# Minibinder mutants against a TetR family regulator

The target was a TetR family transcriptional regulator from Actinomycetes.

Target sequence: MSDPDATRSELPTLREQRRDELRRRLSDTATALFLERGFGGVTVAEIAAACGVTEKTVFNHFRTKESLLVDRWDDTIAALGTALAAPDVPVVDSTVRLLDRELDFLTERGTATATTMRRVARFGQLLWSTPELVDHNQRGLQRLTTAALAALATRFATSTHDPATRITAYAVAGLVQVFYASVARHVTTHDAQRCRRAVRRDVRRAAQQLRAGVVG

Starting binder: MSKEEAFKKQQKVVMKLFKKLFKFFSKSSSSSSSGSDDDEEEEADRRLLTFLKNLLWQLMVQFYQESQ

The two are predicted to dock like this:
Amino acid sequence: MSDPDATRSELPTLREQRRDELRRRLSDTATALFLERGFGGVTVAEIAAACGVTEKTVFNHFRTKESLLVDRWDDTIAALGTALAAPDVPVVDSTVRLLDRELDFLTERGTATATTMRRVARFGQLLWSTPELVDHNQRGLQRLTTAALAALATRFATSTHDPATRITAYAVAGLVQVFYASVARHVTTHDAQRCRRAVRRDVRRAAQQLRAGVVG
Amino acid sequence: MSKEEAFKKQQKVVMKLFKKLFKFFSKSSSSSSSGSDDDEEEEADRRLLTFLKNLLWQLMVQFYQESQ
């Protein structure tokens, strides 16, 4: 059996590429419509029609209408779950490795097209103008913690009610939040390497505290 | 402070961050934006867009919690 695409480490499969492309189109289309008409003025059915798919297909990709706006938070949650499922890497270390990969990407290849920056600006404008998304933001933090908890419960063969598993999930979610806060604080410099070092230092400092067993 | 006033204050903070992010990520576009591999550039832009959306989202959550 011949397989013209034997490279498994660099490219997703064609099916994965089309799923990712559709998911991005749905989110981009939804964001544009939400910006134009407001969050409450657009239905999922309208977004589906604009993208040439059924409403069911949209919900196969996005759990809620709100997740159409913040689709990559679900991707971050999934990446965290995968990282935590690696049983031979300590939990804090697997989380730090995930965050280091994101940081290296941003600081080594951190250029953006004008199109990408316009999309970010539109997203920001929508967030500023849509107060009802604040509750969804809070649920997003809970979803991150819940995903970490599910992955850790499986990893440790415990229930999701196990207190030690729960506090570990909260610590992981906290480390992710430390990372984003650090990026926001240190992006003020023009020096990508200084930003990278400062963010790595903050994350490693928090990780060291967690490894020292700060009652948690 | 009313919810509307807190929300407008939050908008100013986040807009300042966006301007910093724009300057940070745009500084090299004049030197590197031509002739690159389209697939690699598109993937890098998609990852950057995802990261920046998550960053703005996390900032909004943190600011809202502090301003209630």

All structures and binding outcomes here were predicted by computation, and none was measured.

## Mutant 1

Valine in place of Arg47 and proline in place of Leu52, both in the binder's second helix, were predicted to destabilize the complex. Neither this mutant nor the starting design could be placed reliably on the target, so contacts offered no explanation, although proline generally disrupts helices. The starting design remained the template.

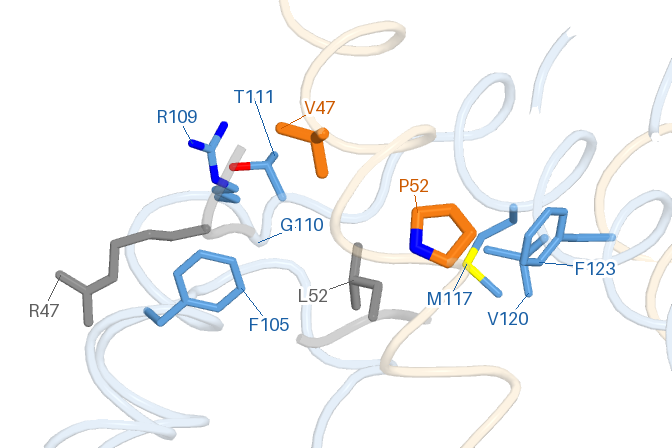
Binder Val47 and Pro52 with target Phe105, Met117 and Val120, showing old side chains in gray, new ones in orange and target residues in blue. In every panel, a dashed line is a polar contact in that particular model; the text counts only contacts that most of the models share.

## Mutant 2

With glutamine in place of Leu17 in the first helix and phenylalanine in place of Trp57 in the second, the complex was predicted to be far more stable. A defined binding mode emerged, with Phe57 nestled among target Val70, Arg72, Leu127, Leu133, Val134 and Asn137, while Gln17 only grazed target Thr188. The smaller ring may have fitted this largely hydrophobic pocket better, though neither mutation was tested alone. This became the template.

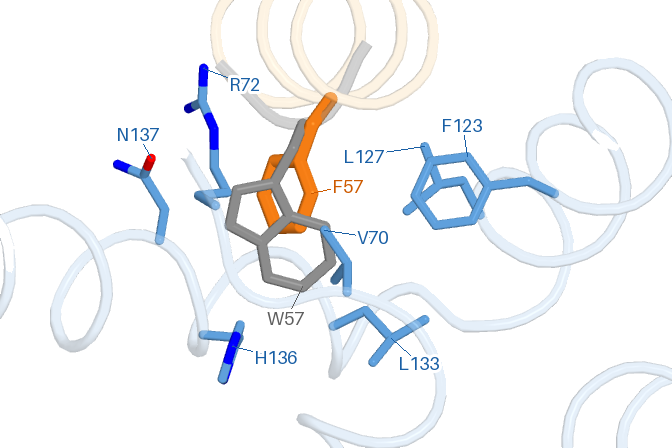
Phenylalanine in place of binder Trp57, with target Val70, Leu127, Leu133 and Asn137.

## Mutant 3

Tyrosine in place of Val14, phenylalanine in place of Leu49, glutamine in place of Asn54 and methionine in place of Leu59 were together predicted to stabilize the complex. Tyr14 and Met59 kept their predecessors' target partners, Trp128 and Ala184 respectively. Phe49 extended a contact with target Thr116 and Arg119 to Val120, plausibly burying more nonpolar surface. Gln54 gave up hydrogen bonds to target Arg72 and Trp73 but lay against both and Tyr180, while binder Gln58 switched its hydrogen bond from target Arg72 to Asn137. The whole set was carried forward.

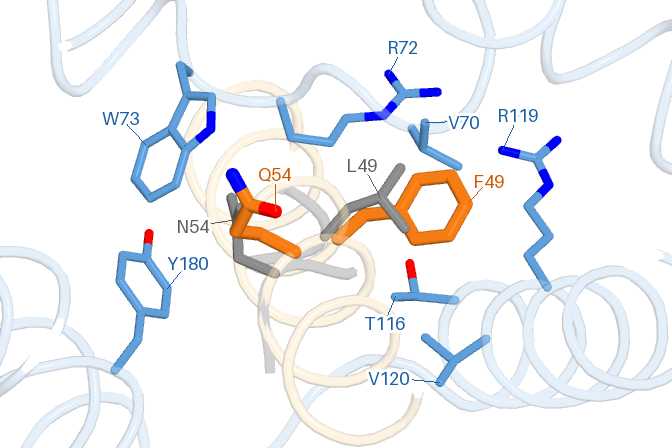
Binder Gln54 and Phe49 with target Arg72, Trp73, Val120 and Tyr180.

## Mutant 4

Serine in place of Lys20 and leucine in place of Phe25 left predicted stability about the same. Near the end of the first helix, Ser20 added a hydrogen bond to target His190. Leu25 kept the backbone hydrogen bond with target Ala112 but lost contact with target Met117. Gains and losses may have cancelled, and the template was retained.

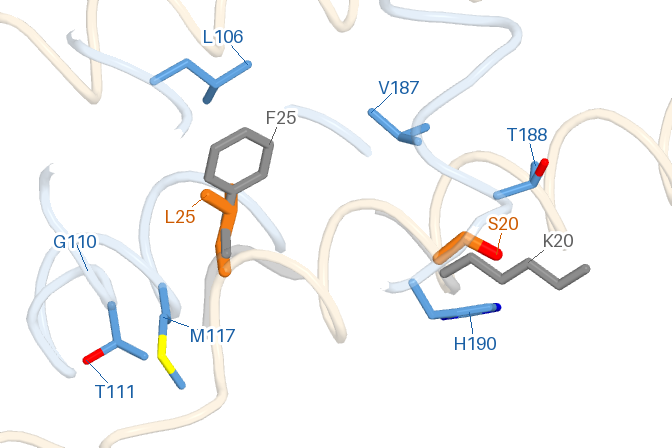
Binder Leu25 and Ser20 with target Met117, Thr188 and His190.

## Mutant 5

Histidine in place of Lys27, histidine in place of Phe51, glutamine in place of Phe57 and methionine in place of Phe63 were predicted to destabilize the complex severely. The binder shifted. His51 abandoned the hydrophobic patch of target Leu106, Phe179, Tyr180 and Val183 for Phe105 and Glu108, and Gln57 lost target Leu127, Leu133 and Val134. In the binder's loop, His27 let go of target Thr111 and Ala112; position 63 had no steady partner before or after. Polar groups at two hydrophobic anchors were the likeliest cause, and the mutant was dropped.

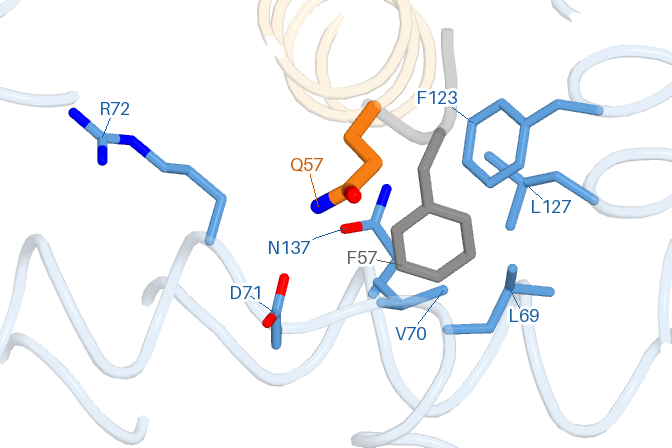
Glutamine in place of binder Phe57, with target Val70, Leu127 and Asn137.

## Mutant 6

A large destabilization was predicted for valine in place of Phe25 and glycine in place of Val61. The binder moved, Val25 held neither target Ala112 nor Met117, and Gly61 only brushed target Asn137, where valine had rested. Both residues are smaller than those they replaced and less favorable in helices, so either could have been responsible. The template stood.

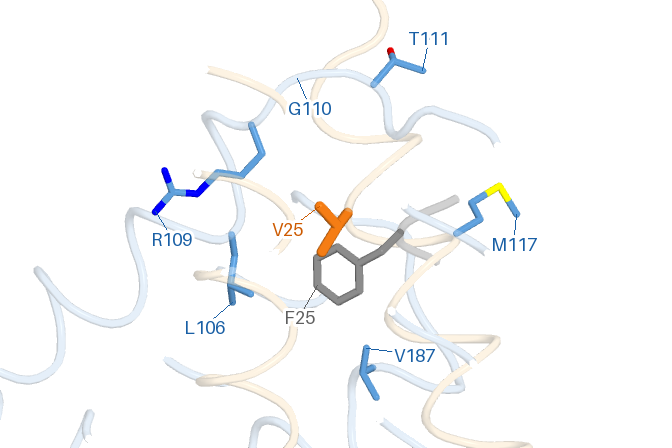
Valine in place of binder Phe25, with target Leu106, Met117 and Val187.

## Mutant 7

Isoleucine in place of Phe24, with methionine in place of Phe25, was predicted to destabilize the complex strongly. Met25 preserved the contacts with target Ala112 and Met117. Ile24, however, lost the patch of target Val187, Ala192 and Cys195 that the ring had covered, which suggested that position 24 needed a larger side chain. Neither mutation was kept.

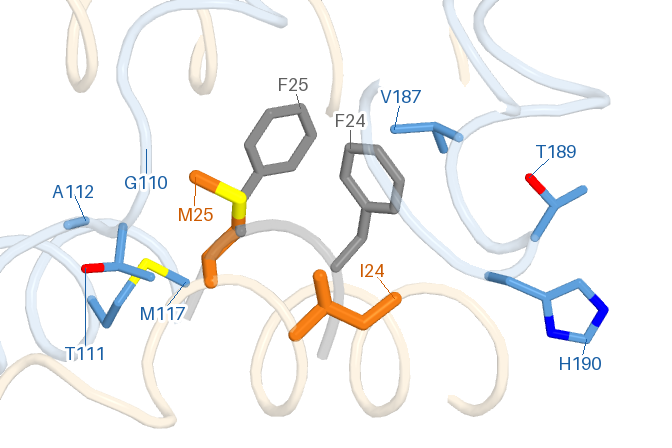
Binder Ile24 and Met25 with target Ala112, Met117, Val187 and His190.

## Mutant 8

The complex was predicted to be much less stable with phenylalanine in place of Leu48 and serine in place of Leu56. Phe48 added target Gly110 to the existing Ala112 contact, but binder Phe25 lost its backbone bond to that alanine. Ser56 stayed against target Phe123 and no longer reached Val120. Crowding at the target loop and lost hydrophobic burial were both plausible, and the template was unchanged.

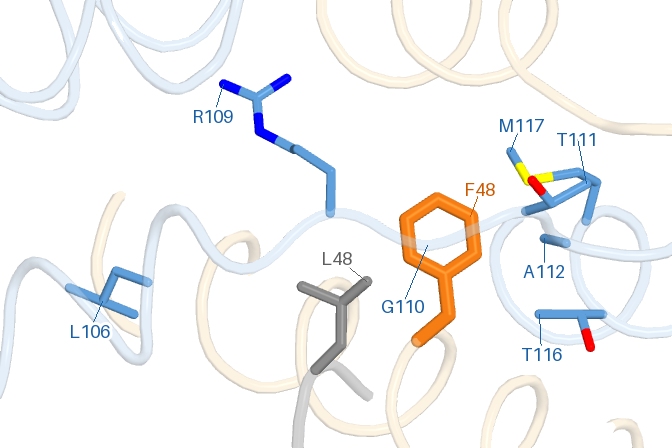
Phenylalanine in place of binder Leu48, with target Gly110, Thr111 and Ala112.

## Mutant 9

Histidine in place of Phe22 and glutamate in place of Asp45 made no appreciable difference to predicted stability. His22 still leaned on target Met117. Early in the second helix, Glu45 reproduced the hydrogen bonds to target Thr113 and Thr116, so either carboxylate seemed able to serve these threonines. The mutations were not adopted.

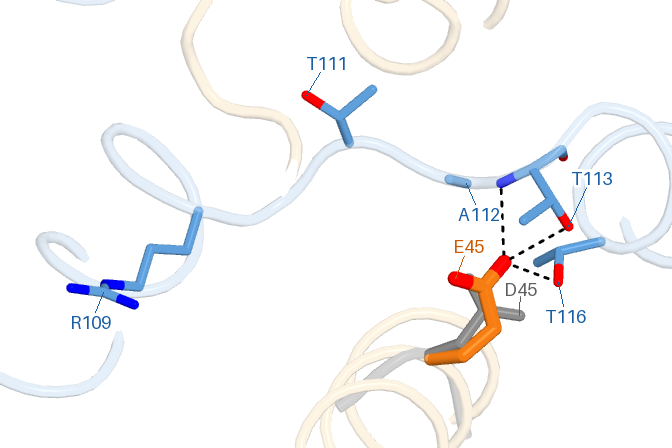
Glutamate in place of binder Asp45, with target Thr113 and Thr116.

## Mutant 10

Tyrosine in place of Phe18 and glycine in place of Lys20 were predicted to stabilize the complex. Both first-helix positions actually lost contact: Tyr18 left target Trp128 and only skimmed Ala121, and Gly20 no longer pressed against target Thr188. Meanwhile, binder Lys16 and Gln17 settled against target Thr188 and Ala184, respectively. The benefit may therefore have come indirectly, from a better-seated helix. This mutant became the template.

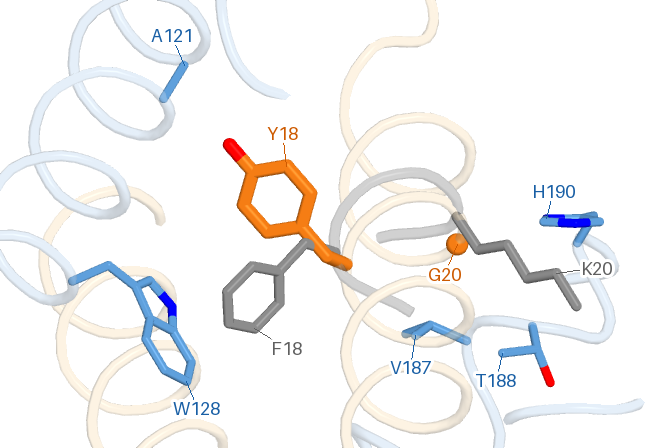
Binder Gly20 and Tyr18 with target Ala121, Trp128 and Thr188.

## Mutant 11

Predicted stability was essentially unchanged by asparagine in place of Ala44 and asparagine in place of Gln58. Asn44 kept the contact with target Phe105. The shorter Asn58 lost the hydrogen bond to target Asn137, but binder Gln54 gained one to the backbone of target Arg72, perhaps compensating. The template stayed.

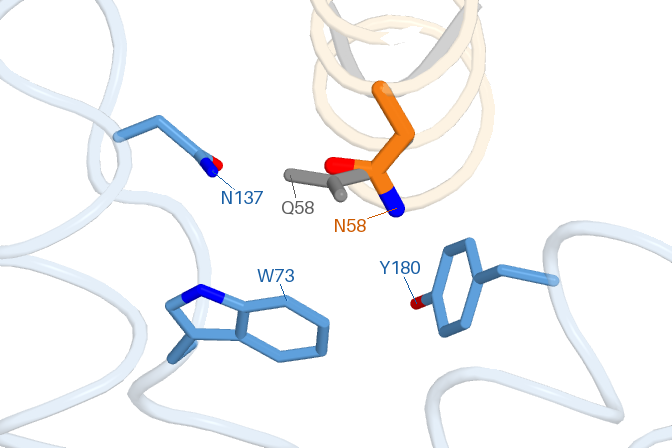
Asparagine in place of binder Gln58, with target Trp73, Asn137 and Tyr180.

## Mutant 12

Phenylalanine in place of Gly20, methionine in place of Ala44, phenylalanine in place of Leu48 and glutamate in place of Thr50 were predicted to destabilize the complex greatly. The larger side chains found contacts: Phe20 with target Thr188 and His190, Met44 with target Arg109, and Phe48 with target Leu106. But Glu50 approached the like-charged target Asp28, and binder Lys16 and Gln17 lost their hold. Added bulk and repulsion may have unseated the binder, and the mutant was set aside.

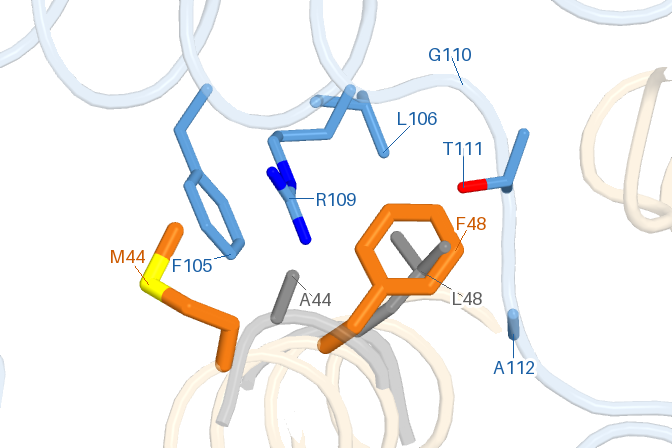
Binder Phe48 and Met44 with target Phe105, Leu106 and Arg109.

## Mutant 13

Glutamate in place of Asp45, now with isoleucine in place of Phe51, brought a large predicted destabilization. Glu45 again bonded to target Thr113 and Thr116. Ile51 kept target Leu106 but lost Phe179, Tyr180 and Val183. Since Glu45 had been tolerated on the earlier template, the missing ring was the likelier culprit; hydrophobicity alone seemed insufficient there. The template was kept.

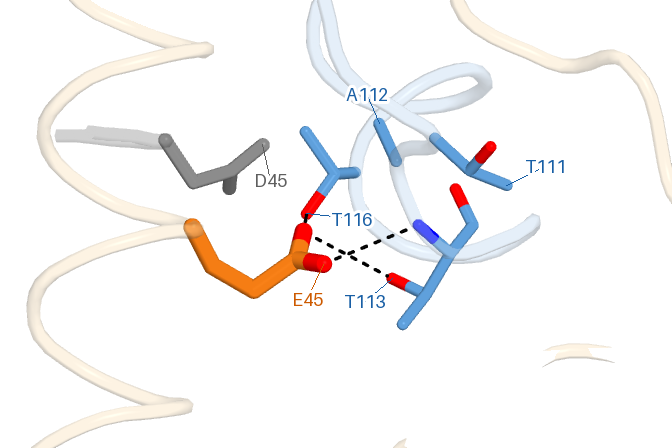
Glutamate in place of binder Asp45, with target Ala112, Thr113 and Thr116.

## Mutant 14

Tyrosine in place of Arg46 and tyrosine in place of Leu48 were predicted to destabilize the complex. Tyr46 replaced a like-charge approach to target Arg24 with packing, and Tyr48 hydrogen-bonded to the backbone of target Phe105, Leu106 and Gly110. Yet binder Phe25 and Phe51 lost target Val187 and Val183, respectively, suggesting that the new bonds came at the expense of hydrophobic fit. The pair was discarded.

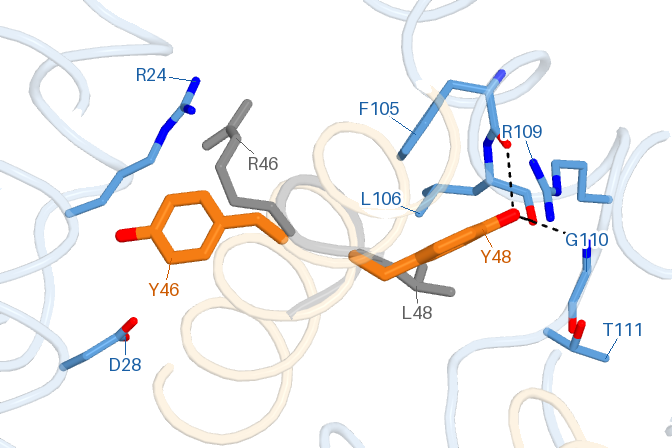
Binder Tyr48 and Tyr46 with target Arg24, Phe105, Leu106 and Gly110.

## Mutant 15

Methionine in place of Tyr18, combined with tyrosine in place of Leu48, was predicted to destabilize the complex sharply. Met18 met target Gly124, and Tyr48 again bonded to the target backbone. The first helix appeared to reseat, losing the hydrogen bond from binder Tyr14 to target Trp128 and the contacts of binder Lys16 and Gln17. Either mutation could have caused this, and neither was retained.

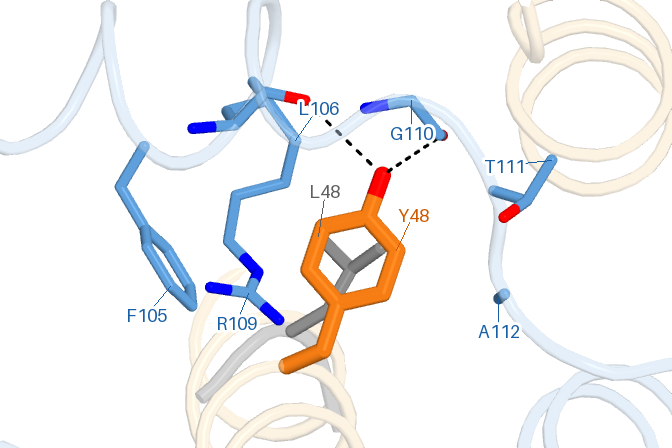
Tyrosine in place of binder Leu48, with target Phe105, Leu106 and Gly110.

## Mutant 16

A far less stable complex was predicted with phenylalanine in place of Tyr14, tyrosine in place of Arg46, isoleucine in place of Leu48 and leucine in place of Phe63. Phe14 and Leu63 both touched target Trp128, but Phe14 lacked the hydroxyl to bond with it. Tyr46 rested on target Arg24. Ile48 exchanged target Gly110 and Thr111 for Arg109, hinting that shape mattered here as well as size. The effects could not be separated, and the template stood.

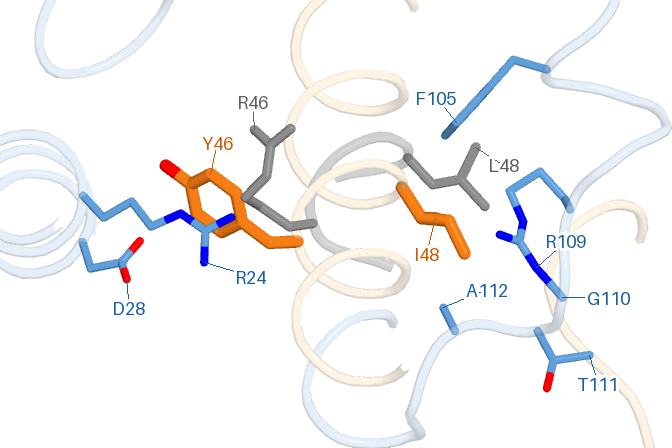
Binder Ile48 and Tyr46 with target Arg24, Phe105, Arg109 and Ala112.

## Mutant 17

Tyrosine in place of Arg46 and arginine in place of Thr50 were predicted neither to stabilize nor to destabilize the complex noticeably. Tyr46 again lay against target Arg24. Where threonine had made little contact, Arg50 formed a salt bridge with target Asp75 but approached target Arg23 and Arg72, so attraction and repulsion may have balanced. Tyr46 thus looked tolerable, casting more suspicion on position 48 in mutant 14. The template was retained.

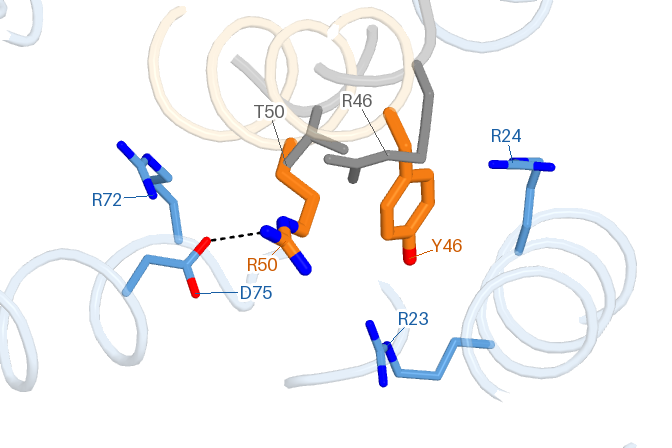
Binder Arg50 and Tyr46 with target Arg23, Arg24, Arg72 and Asp75.

## What the predictions favored

Mutant 10 was the best design overall, with a confidently modelled interface and far greater predicted stability than the start. It carried Tyr14, Gln17, Tyr18, Gly20, Phe49, Gln54, Phe57 and Met59.

Final binder: MSKEEAFKKQQKVYMKQYKGLFKFFSKSSSSSSSGSDDDEEEEADRRLFTFLKQLLFQMMVQFYQESQ

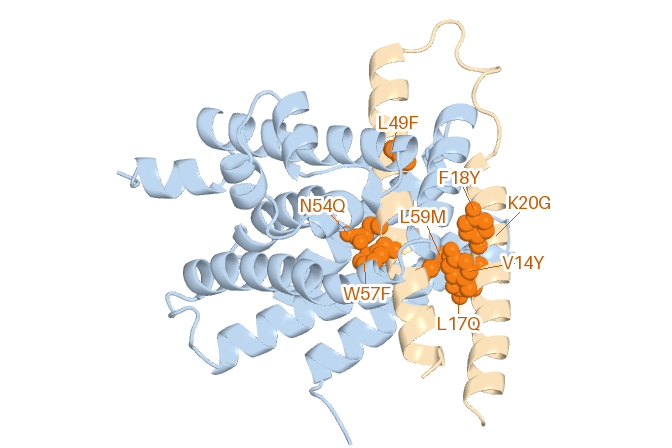
The final complex, with the target in pale blue, the binder in pale orange and side chains that differ from the start as orange spheres.

The predictions favored phenylalanine anchors on the target's hydrophobic patches: binder position 57 against target Val70, Leu127, Leu133 and Val134; position 51 against target Leu106, Phe179, Tyr180 and Val183; and position 24 against target Val187, Ala192 and Cys195. Binder Phe25, Phe49 and Leu56 supplied further nonpolar cover around target Met117 and Val120, with leucine apparently tolerated at 25. Useful polar partners appeared to be a carboxylate at binder position 45 for target Thr113 and Thr116, and tyrosine at 14 for target Trp128.

Beside the target's Gly110 to Ala112 loop, the predictions favored leucine at binder position 48: every mutant replacing it fared worse, though always with other mutations present. Also disfavored, on similarly combined evidence, were polar or smaller residues at the phenylalanine anchors 24, 51 and 57, bulk at 20, an acid at 50, and proline or glycine within the second helix.